Researcher: The target is a copper-ion-binding protein, or possibly one domain of it: MSMVDLQVEGMSCGSCVKHVTKALQPLPGVRGVEVDLPSGRVRVSGELAQGSAPLLMALTDAGYPAKLATDASSPAATSQPKASGCHSGGTGGCGCR

The starting antibody Fv, numbered sequentially along each chain, is: VH: EVQLVESGGGLVQPGGSLRLSCAASEFTISSPFMSWVRQAPGKGLEWVSVIFTSGITRYADSVKGRFTISRDNSKNTLYLQMNSLRAEDTGVYYCAREESRRLEYWGQGTLVTVSS VL: DIQMTQSPSSLSASVGDRVTITCQASQDIDAFLNWYQQKPGKAPKLLIFDASNLQTGVPSRFSASGSGTDFTFTISSLQPEDIATYYCHQAYRMPWTFGQGTRLEIK

Predicted starting complex, target first:
């Protein structure tokens, strides 16, 4: 069981968590995806025989450019302030709040 | 107000090259994701390329290997280098600034004509 | 690639009519779909983002809905200034793709 921590750009709301998870979960060997929305950090766990490159490509292709994280921090649970009243928080887009 | 002004379009022969420019004002060109979108005469919109804030790029398959998106932060300008041009590359080229997965700000476009 | 199919390709309607345009994605794109208006000789203008959210400054007669693969764009009461071509745009996965466009004319 390996873990890869990624720094991801372009995640702004809860819809992005689902989208990122859907982009990564089908990849070979992936067993878990944990997203910390405030930090932009994503932890991928599983049997990642091909390393991080397929993860980075899948995220970039989904519109979330990413790189290997350079500092150690755990993704928090996906608990975030539900700031749905301060922004247009549609059910679909990552640009909502 | 945010402004994007494209330039560098013109008439070029097949196999030729052209570099488009997109000058940005009221924001720093490297701070948002930036795209090029083209439109052949009388046809619909086709996304061409994006440059992300990190510098990572993506391209439509129809232009991959021939076109290069880049930016020069000192000139606050986005570029599209177009090589090995084909007749089907003819169209108006827009630069666009992305806001959260939508193309909110667009330039006026610059016309590229590829013809013998 | 995700293909986007708009219907109809063109339509004519009278001022005051309700106008509906549909967009179908070749696969599930959740709600990552935008709508643009393009008037002749002009750049596209964003009207709707994330399937249903009205862009600031866009009149309330414009609306849209949908998720997954089926999306609908509506003008509740057509005005003369709404003559344009309308495009849907999926922002779910690169390469981003647009529908072929719907040209709207006044009778």
């Amino acid at each position: 069981m390996s873990m890869v921590d990624l720094q991801v750009e372009g995640m702004s709301c809860g819809s992005c968590v689902k989208h990122v998870t859907k982009a990564l979960q089908p990849l070979p060997g992936v067993r878990g995806v944990e997203v910390d929305l405030p930090s932009g950090r994503v932890r991928v766990s599983g049997e990642l025989a091909q390393g991080s490159a397929p993860l980075l490509m899948a995220l970039t292709d989904a519109g979330y450019p990413a790189k290997l994280a350079t500092d150690a921090s755990s993704p928090a649970a996906t608990s975030q302030p539900k700031a749905s009243g301060c922004h247009s928080g549609g059910t679909g887009g990552c640009g909502c709040r | 107000e945010v402004q994007l002004v494209e330039s560098g379009g013109g008439l070029v022969q097949p196999g030729g090259s052209l570099r488009l420019s997109c000058a940005a004002s009221e924001f720093t060109i490297s701070s948002p994701f930036m795209s090029w979108v083209r439109q052949a005469p009388g046809k619909g919109l086709e996304w061409v390329s994006v440059i992300f804030t990190s510098g990572i790029t993506r391209y439509a398959d129809s232009v991959k290997g021939r076109f290069t998106i880049s930016r020069d932060n000192s000139k606050n300008t986005l570029y599209l280098q177009m090589n090995s041009l084909r007749a089907e590359d003819t169209g108006v080229y827009y630069c666009a600034r992305e806001e959260s997965r939508r193309l909110e700000y667009w330039g006026q476009g610059t016309l590229v004509t590829v013809s013998s | 690639d995700i293909q986007m199919t708009q219907s109809p390709s063109s339509l004519s309607a009278s001022v005051g009519d309700r106008v509906t345009i549909t967009c179908q994605a070749s696969q599930d794109i959740d709600a990552f779909l935008n709508w643009y208006q393009q008037k002749p000789g002009k750049a596209p203008k964003l009207l709707i983002f994330d399937a249903s959210n009205l862009q600031t400054g866009v009149p309330s007669r414009f609306s849209a809905s949908g998720s997954g693969t089926d999306f609908t764009f509506t003008i509740s009461s057509l005005q003369p200034e709404d003559i344009a071509t309308y495009y849907c745009h999926q922002a779910y996965r690169m390469p981003w793709t647009f529908g072929q466009g719907t040209r709207l004319e006044i009778k």

Modeller: The structures are computer models, and every binding effect is predicted from them rather than measured.

Researcher: What does light aspartate 30 to tyrosine do?

Modeller: Predicted affinity falls steeply. Asp30, in CDR-L1, forms a salt bridge with the target's Lys22, and the mutant cannot be placed reliably. Tyrosine is bulky and neutral, so the lost charge pairing is a likely cause.

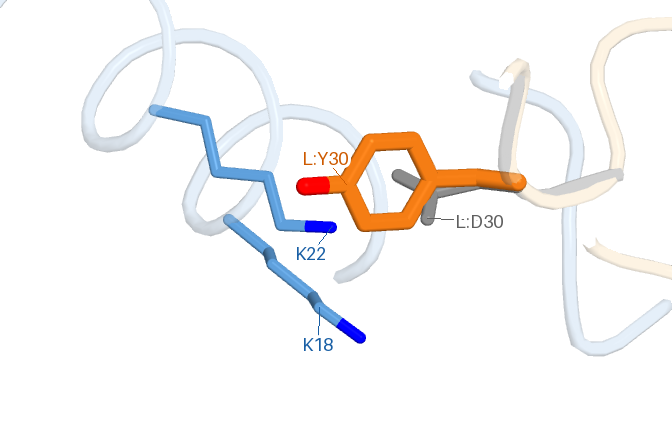
Light Asp30 to Tyr, overlaid on the parent's pose near target Lys18 and Lys22, with the old side chain gray, the new one orange and target residues blue. Only one of the repeated predictions is pictured each time, with dashes for its possible hydrogen bonds; the text goes by what most predictions agree on, which may be fewer bonds.

Researcher: How about heavy phenylalanine 33 to arginine, heavy phenylalanine 52 to leucine and light asparagine 53 to phenylalanine?

Modeller: That mutant is less likely to bind, by the model. In the parent, both heavy rings rest against the target's Pro65, Phe52 also meets its Thr60, and light Asn53 has no consistent contact. The mutant's placement is uncertain. Aromatic rings suit proline, so removing them may hurt, though no swap is isolated.

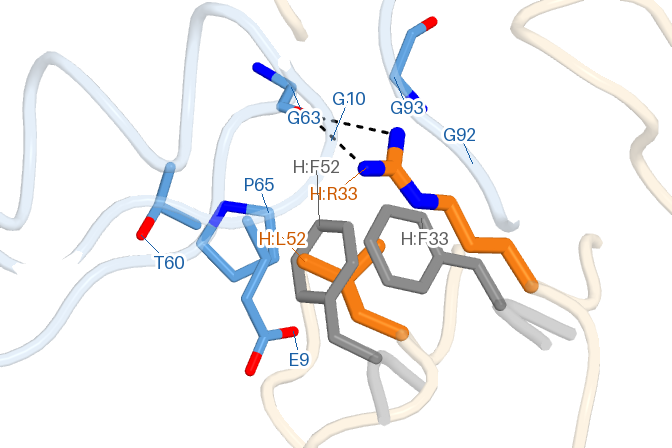
Heavy Phe33 to Arg and Phe52 to Leu, with target Glu9, Gly10, Thr60, Gly63 and Pro65.

Researcher: And heavy isoleucine 56 to phenylalanine with heavy arginine 58 to glutamate?

Modeller: Binding becomes much less likely in the model, with no dependable pose. In CDR-H2, Ile56 only grazes the target, while Arg58 lies against its Thr60 and forms a salt bridge with its Asp61. Glutamate would put acid beside acid, though either swap could contribute.

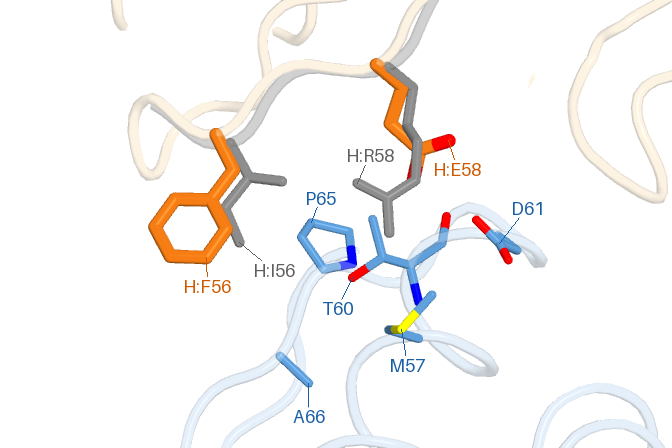
Heavy Ile56 to Phe and Arg58 to Glu, overlaid on the parent's pose near target Thr60, Asp61 and Pro65.

Researcher: What happens with heavy arginine 101 to isoleucine?

Modeller: Predicted affinity rises, and this becomes the parent. Arg101, in CDR-H3, hydrogen-bonds to the target's Tyr64 and the backbone of its Ala62 and Gly63. Isoleucine keeps just the packing against Tyr64, but the pose shifts: heavy Phe52 reaches target Gly63, heavy Ser100 hydrogen-bonds to target Ser12, and light Asp30 meets target Lys18. Those gains may outweigh the lost bonds.

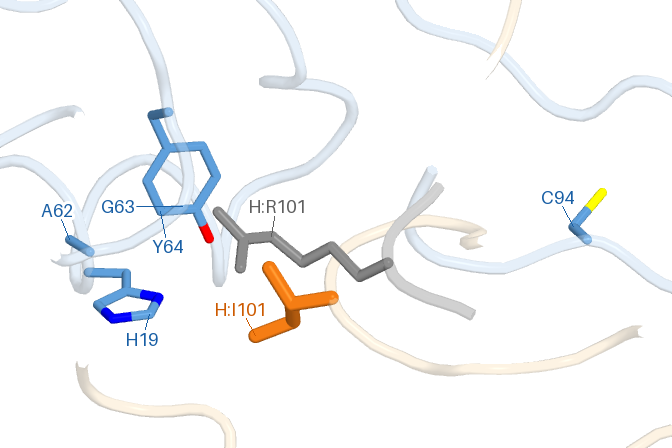
Heavy Arg101 to Ile, with target Ala62, Gly63 and Tyr64.

Researcher: What about heavy isoleucine 56 to phenylalanine alone?

Modeller: It lowers predicted affinity. Ile56 brushes the target's Thr60 and Pro65, whereas phenylalanine finds no lasting contact and the pose moves. The larger ring may fit this edge poorly.

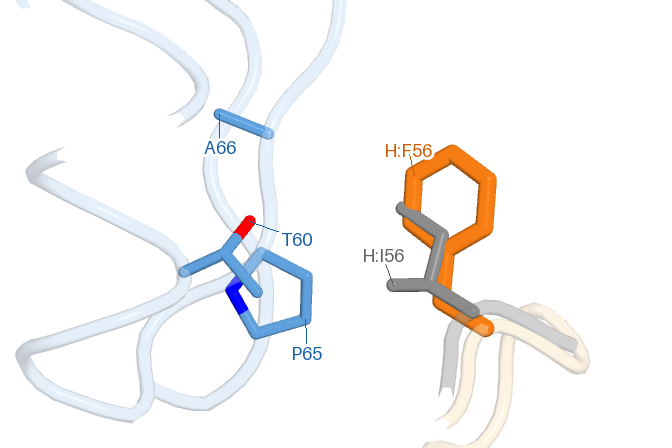
Heavy Ile56 to Phe, with target Thr60, Pro65 and Ala66.

Researcher: And heavy phenylalanine 52 to lysine?

Modeller: By the model, this mutant is far less likely to bind. Phe52 covers the target's Thr60, Gly63 and Pro65, and with lysine no trustworthy pose emerges. That uncharged patch seems to favor a broad ring over a flexible, charged chain.

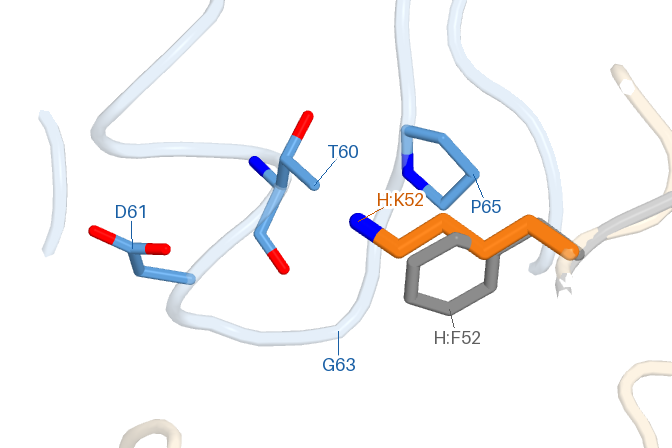
Heavy Phe52 to Lys, overlaid on the parent's pose near target Thr60, Gly63 and Pro65.

Researcher: How does heavy phenylalanine 33 to tryptophan fare with heavy tyrosine 105 to valine?

Modeller: Predicted affinity falls. Phe33, in CDR-H1, sits against the target's Glu9, Gly10 and Pro65. Tryptophan hydrogen-bonds to Glu9 and reaches Tyr64, while heavy 105 has no regular contact either way. Heavy Thr53 and Ser54 gain bonds to Glu9, but the shifted pose costs heavy Phe52 and Arg58 their contact with target Thr60, and Phe52 also leaves Gly63. The trade may be a poor one.

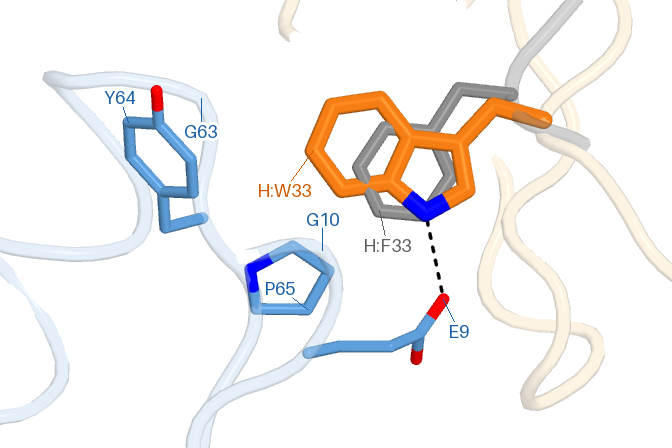
Heavy Phe33 to Trp, with target Glu9, Gly10, Tyr64 and Pro65.

Researcher: What about heavy isoleucine 101 to lysine with light tyrosine 92 to tryptophan?

Modeller: The pair is more likely to bind, by the model, and both swaps carry forward. Lys101 still leans on the target's Tyr64 and adds a hydrogen bond to its Ala62 backbone. In CDR-L3, Trp92 keeps tyrosine's packing and backbone hydrogen bond with target His19, and its wider ring reaches Lys22. As the pose adjusts, light Trp96 meets target Gly63, while some contacts go, including heavy Ser100's bond to target Ser12. Either swap could supply the gain.

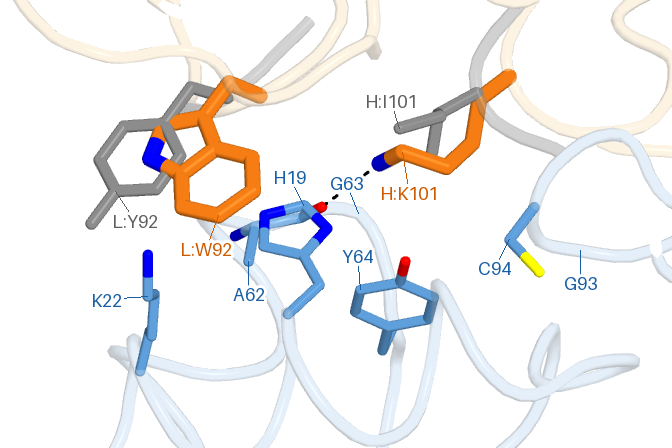
Heavy Ile101 to Lys and light Tyr92 to Trp, with target His19, Lys22, Ala62 and Tyr64.

Researcher: And light aspartate 50 to valine with light tryptophan 92 to asparagine?

Modeller: Predicted affinity drops sharply. Asp50, in CDR-L2, contacts the target's Gly95, but valine only skims its Cys96. Asn92 hydrogen-bonds to target His19 yet loses the packing against His19 and Lys22, and light Trp96 leaves target Gly63. A small polar group probably cannot replace the ring, although the valine may share responsibility.

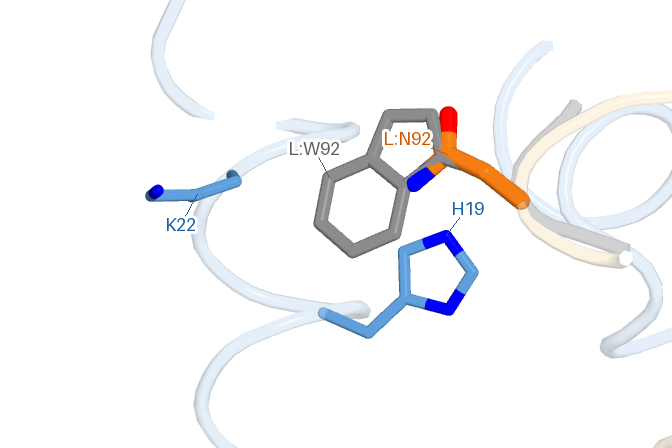
Light Trp92 to Asn, with target His19 and Lys22.

Researcher: What does light phenylalanine 49 to aspartate do?

Modeller: Predicted affinity is essentially unchanged, so the parent stays. This framework residue just brushes the target's Gly95 and Arg97, and aspartate just brushes its Gly93. Such marginal contact seems to matter little.

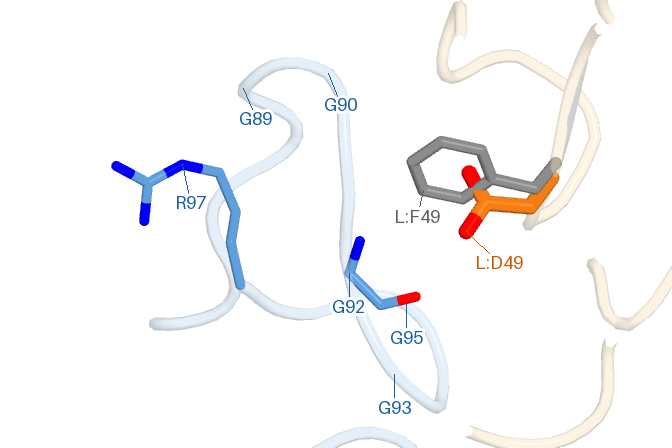
Light Phe49 to Asp, with target Gly93, Gly95 and Arg97.

Researcher: How about heavy serine 100 to histidine, heavy arginine 102 to tyrosine and light proline 95 to arginine?

Modeller: Together they raise predicted affinity and make the new parent. Ser100 hydrogen-bonds to the target's Gly92 backbone, whereas His100 settles against its Cys94. Arg102 sits near the like-charged target Arg97; Tyr102 removes that pairing and hydrogen-bonds to the target's Gly95 backbone. Light 95 has no stable contact in either form. In the shifted pose, heavy Phe33 and Ser54 engage target Glu9, and heavy Lys101 moves its bond from target Ala62 to Gly63, though heavy Phe52 and light Trp96 lose some packing. Less repulsion may help, but the credit cannot be divided.

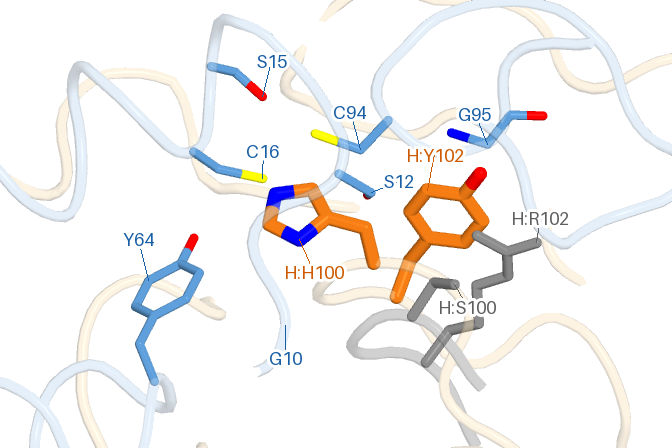
Heavy Ser100 to His and Arg102 to Tyr, with target Cys94 and Gly95.

Researcher: And heavy serine 54 to alanine?

Modeller: The model makes it less likely to bind. Ser54 hydrogen-bonds through its backbone to the target's Glu9, which alanine hardly reaches, and heavy Lys101 loses its packing against target Gly63. Alanine has the same backbone, so the effect is presumably indirect, perhaps through loop shape.

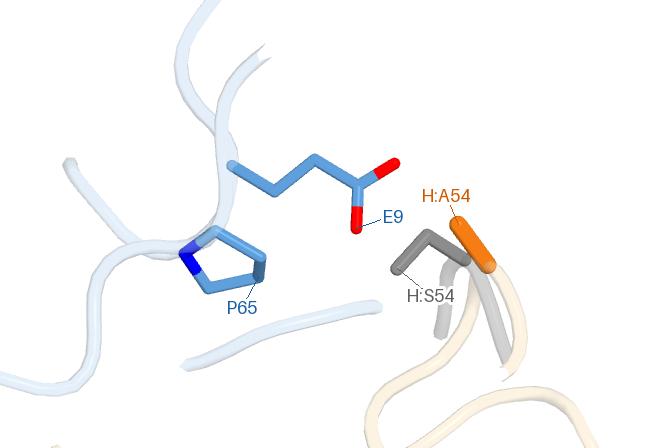
Heavy Ser54 to Ala, with target Glu9 and Pro65.

Researcher: What about heavy phenylalanine 33 to tyrosine with heavy threonine 53 to lysine?

Modeller: Predicted affinity goes down. Tyr33 hydrogen-bonds to the target's Glu9 and Gly10 backbone but gives up its Pro65 as the pose shifts. Thr53 hydrogen-bonds to Glu9; Lys53 lies against it and bonds through the backbone, forming no salt bridge. The polar contacts may not repay the lost proline packing.

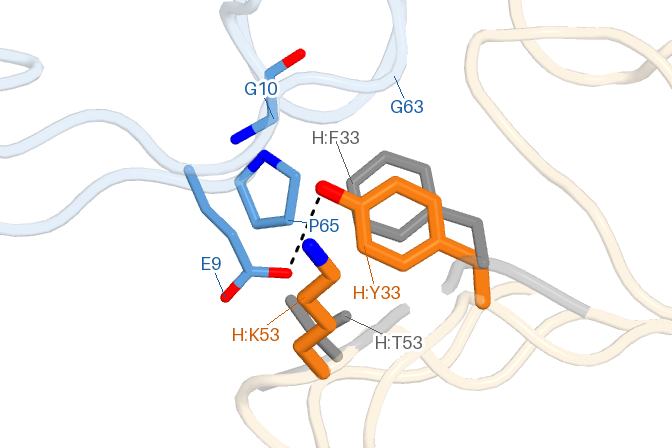
Heavy Phe33 to Tyr and Thr53 to Lys, with target Glu9, Gly10 and Pro65.

Researcher: And heavy phenylalanine 33 to tyrosine with heavy glutamate 99 to aspartate?

Modeller: This mutant is also less likely to bind, by the model. Tyr33 only grazes the target residues that phenylalanine presses against, and heavy Ser54 loses its bond to target Glu9. Neither acid at heavy 99 holds a contact. Tyrosine is common to both these mutants, which makes it suspect without isolating it.

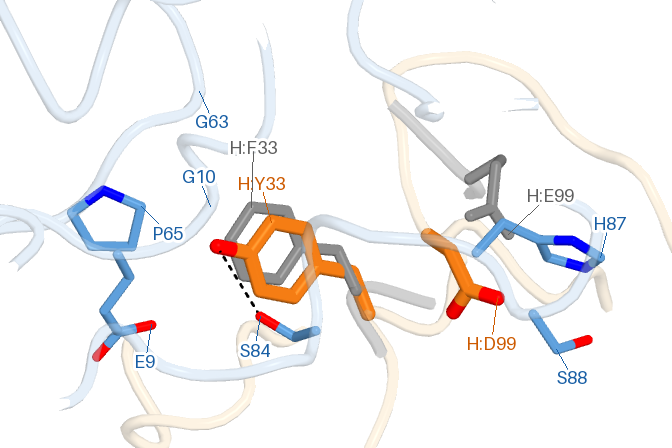
Heavy Phe33 to Tyr and Glu99 to Asp, with target Glu9, Gly10, Gly63 and Pro65.

Researcher: What does light serine 52 to threonine do?

Modeller: Predicted affinity holds about level, and the swap is not kept. The pose moves, but neither CDR-L2 side chain steadily engages the target.

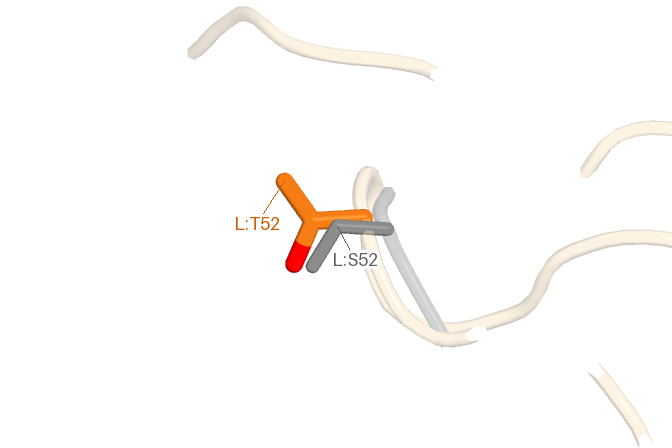
Light Ser52 to Thr, with no target residue near enough to draw.

Researcher: Which design comes out best overall?

Modeller: The parent with heavy His100, Lys101 and Tyr102 and light Trp92 and Arg95. Its predicted affinity is far above the start's, with moderate confidence in the interface: VH: EVQLVESGGGLVQPGGSLRLSCAASEFTISSPFMSWVRQAPGKGLEWVSVIFTSGITRYADSVKGRFTISRDNSKNTLYLQMNSLRAEDTGVYYCAREEHKYLEYWGQGTLVTVSS VL: DIQMTQSPSSLSASVGDRVTITCQASQDIDAFLNWYQQKPGKAPKLLIFDASNLQTGVPSRFSASGSGTDFTFTISSLQPEDIATYYCHQAWRMRWTFGQGTRLEIK

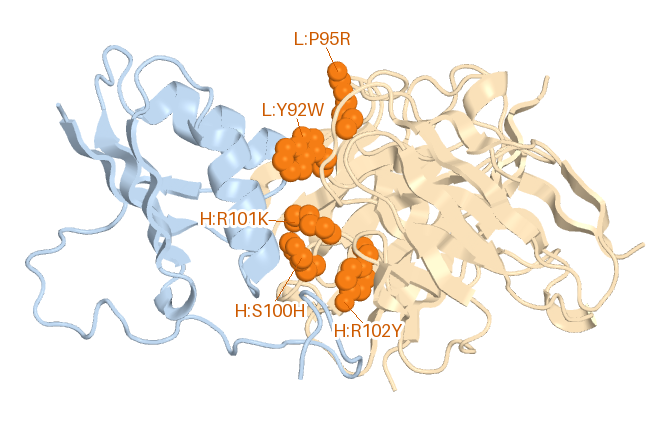
The final complex, with the target pale blue, the binder pale orange and side chains that differ from the start as orange spheres.

Researcher: What does this target want from a binder?

Modeller: The predictions favor phenylalanines at heavy 33 and 52 around the target's Pro65, with heavy Thr53 and Ser54 hydrogen-bonding to its Glu9 and heavy Arg58 against its Thr60. They favor an acid at light 30 for target Lys18 and Lys22, and a large ring at light 92 for target His19 and Lys22. Light Phe32 also meets His19, and light Met94 bonds to the target's Asp61 backbone, though neither is varied.

In CDR-H3, the favored combination puts lysine at heavy 101 against target Gly63 and Tyr64, with histidine at 100 and tyrosine at 102 along the target's glycine-rich tail. These arrive in grouped swaps, so their individual worth is uncertain.

The predictions argue against tyrosine at light 30, lysine at heavy 52, phenylalanine at heavy 56 and alanine at heavy 54. More tentatively, they discourage an acid at heavy 58 and trading aromatic packing for hydrogen bonds at heavy 33 or light 92.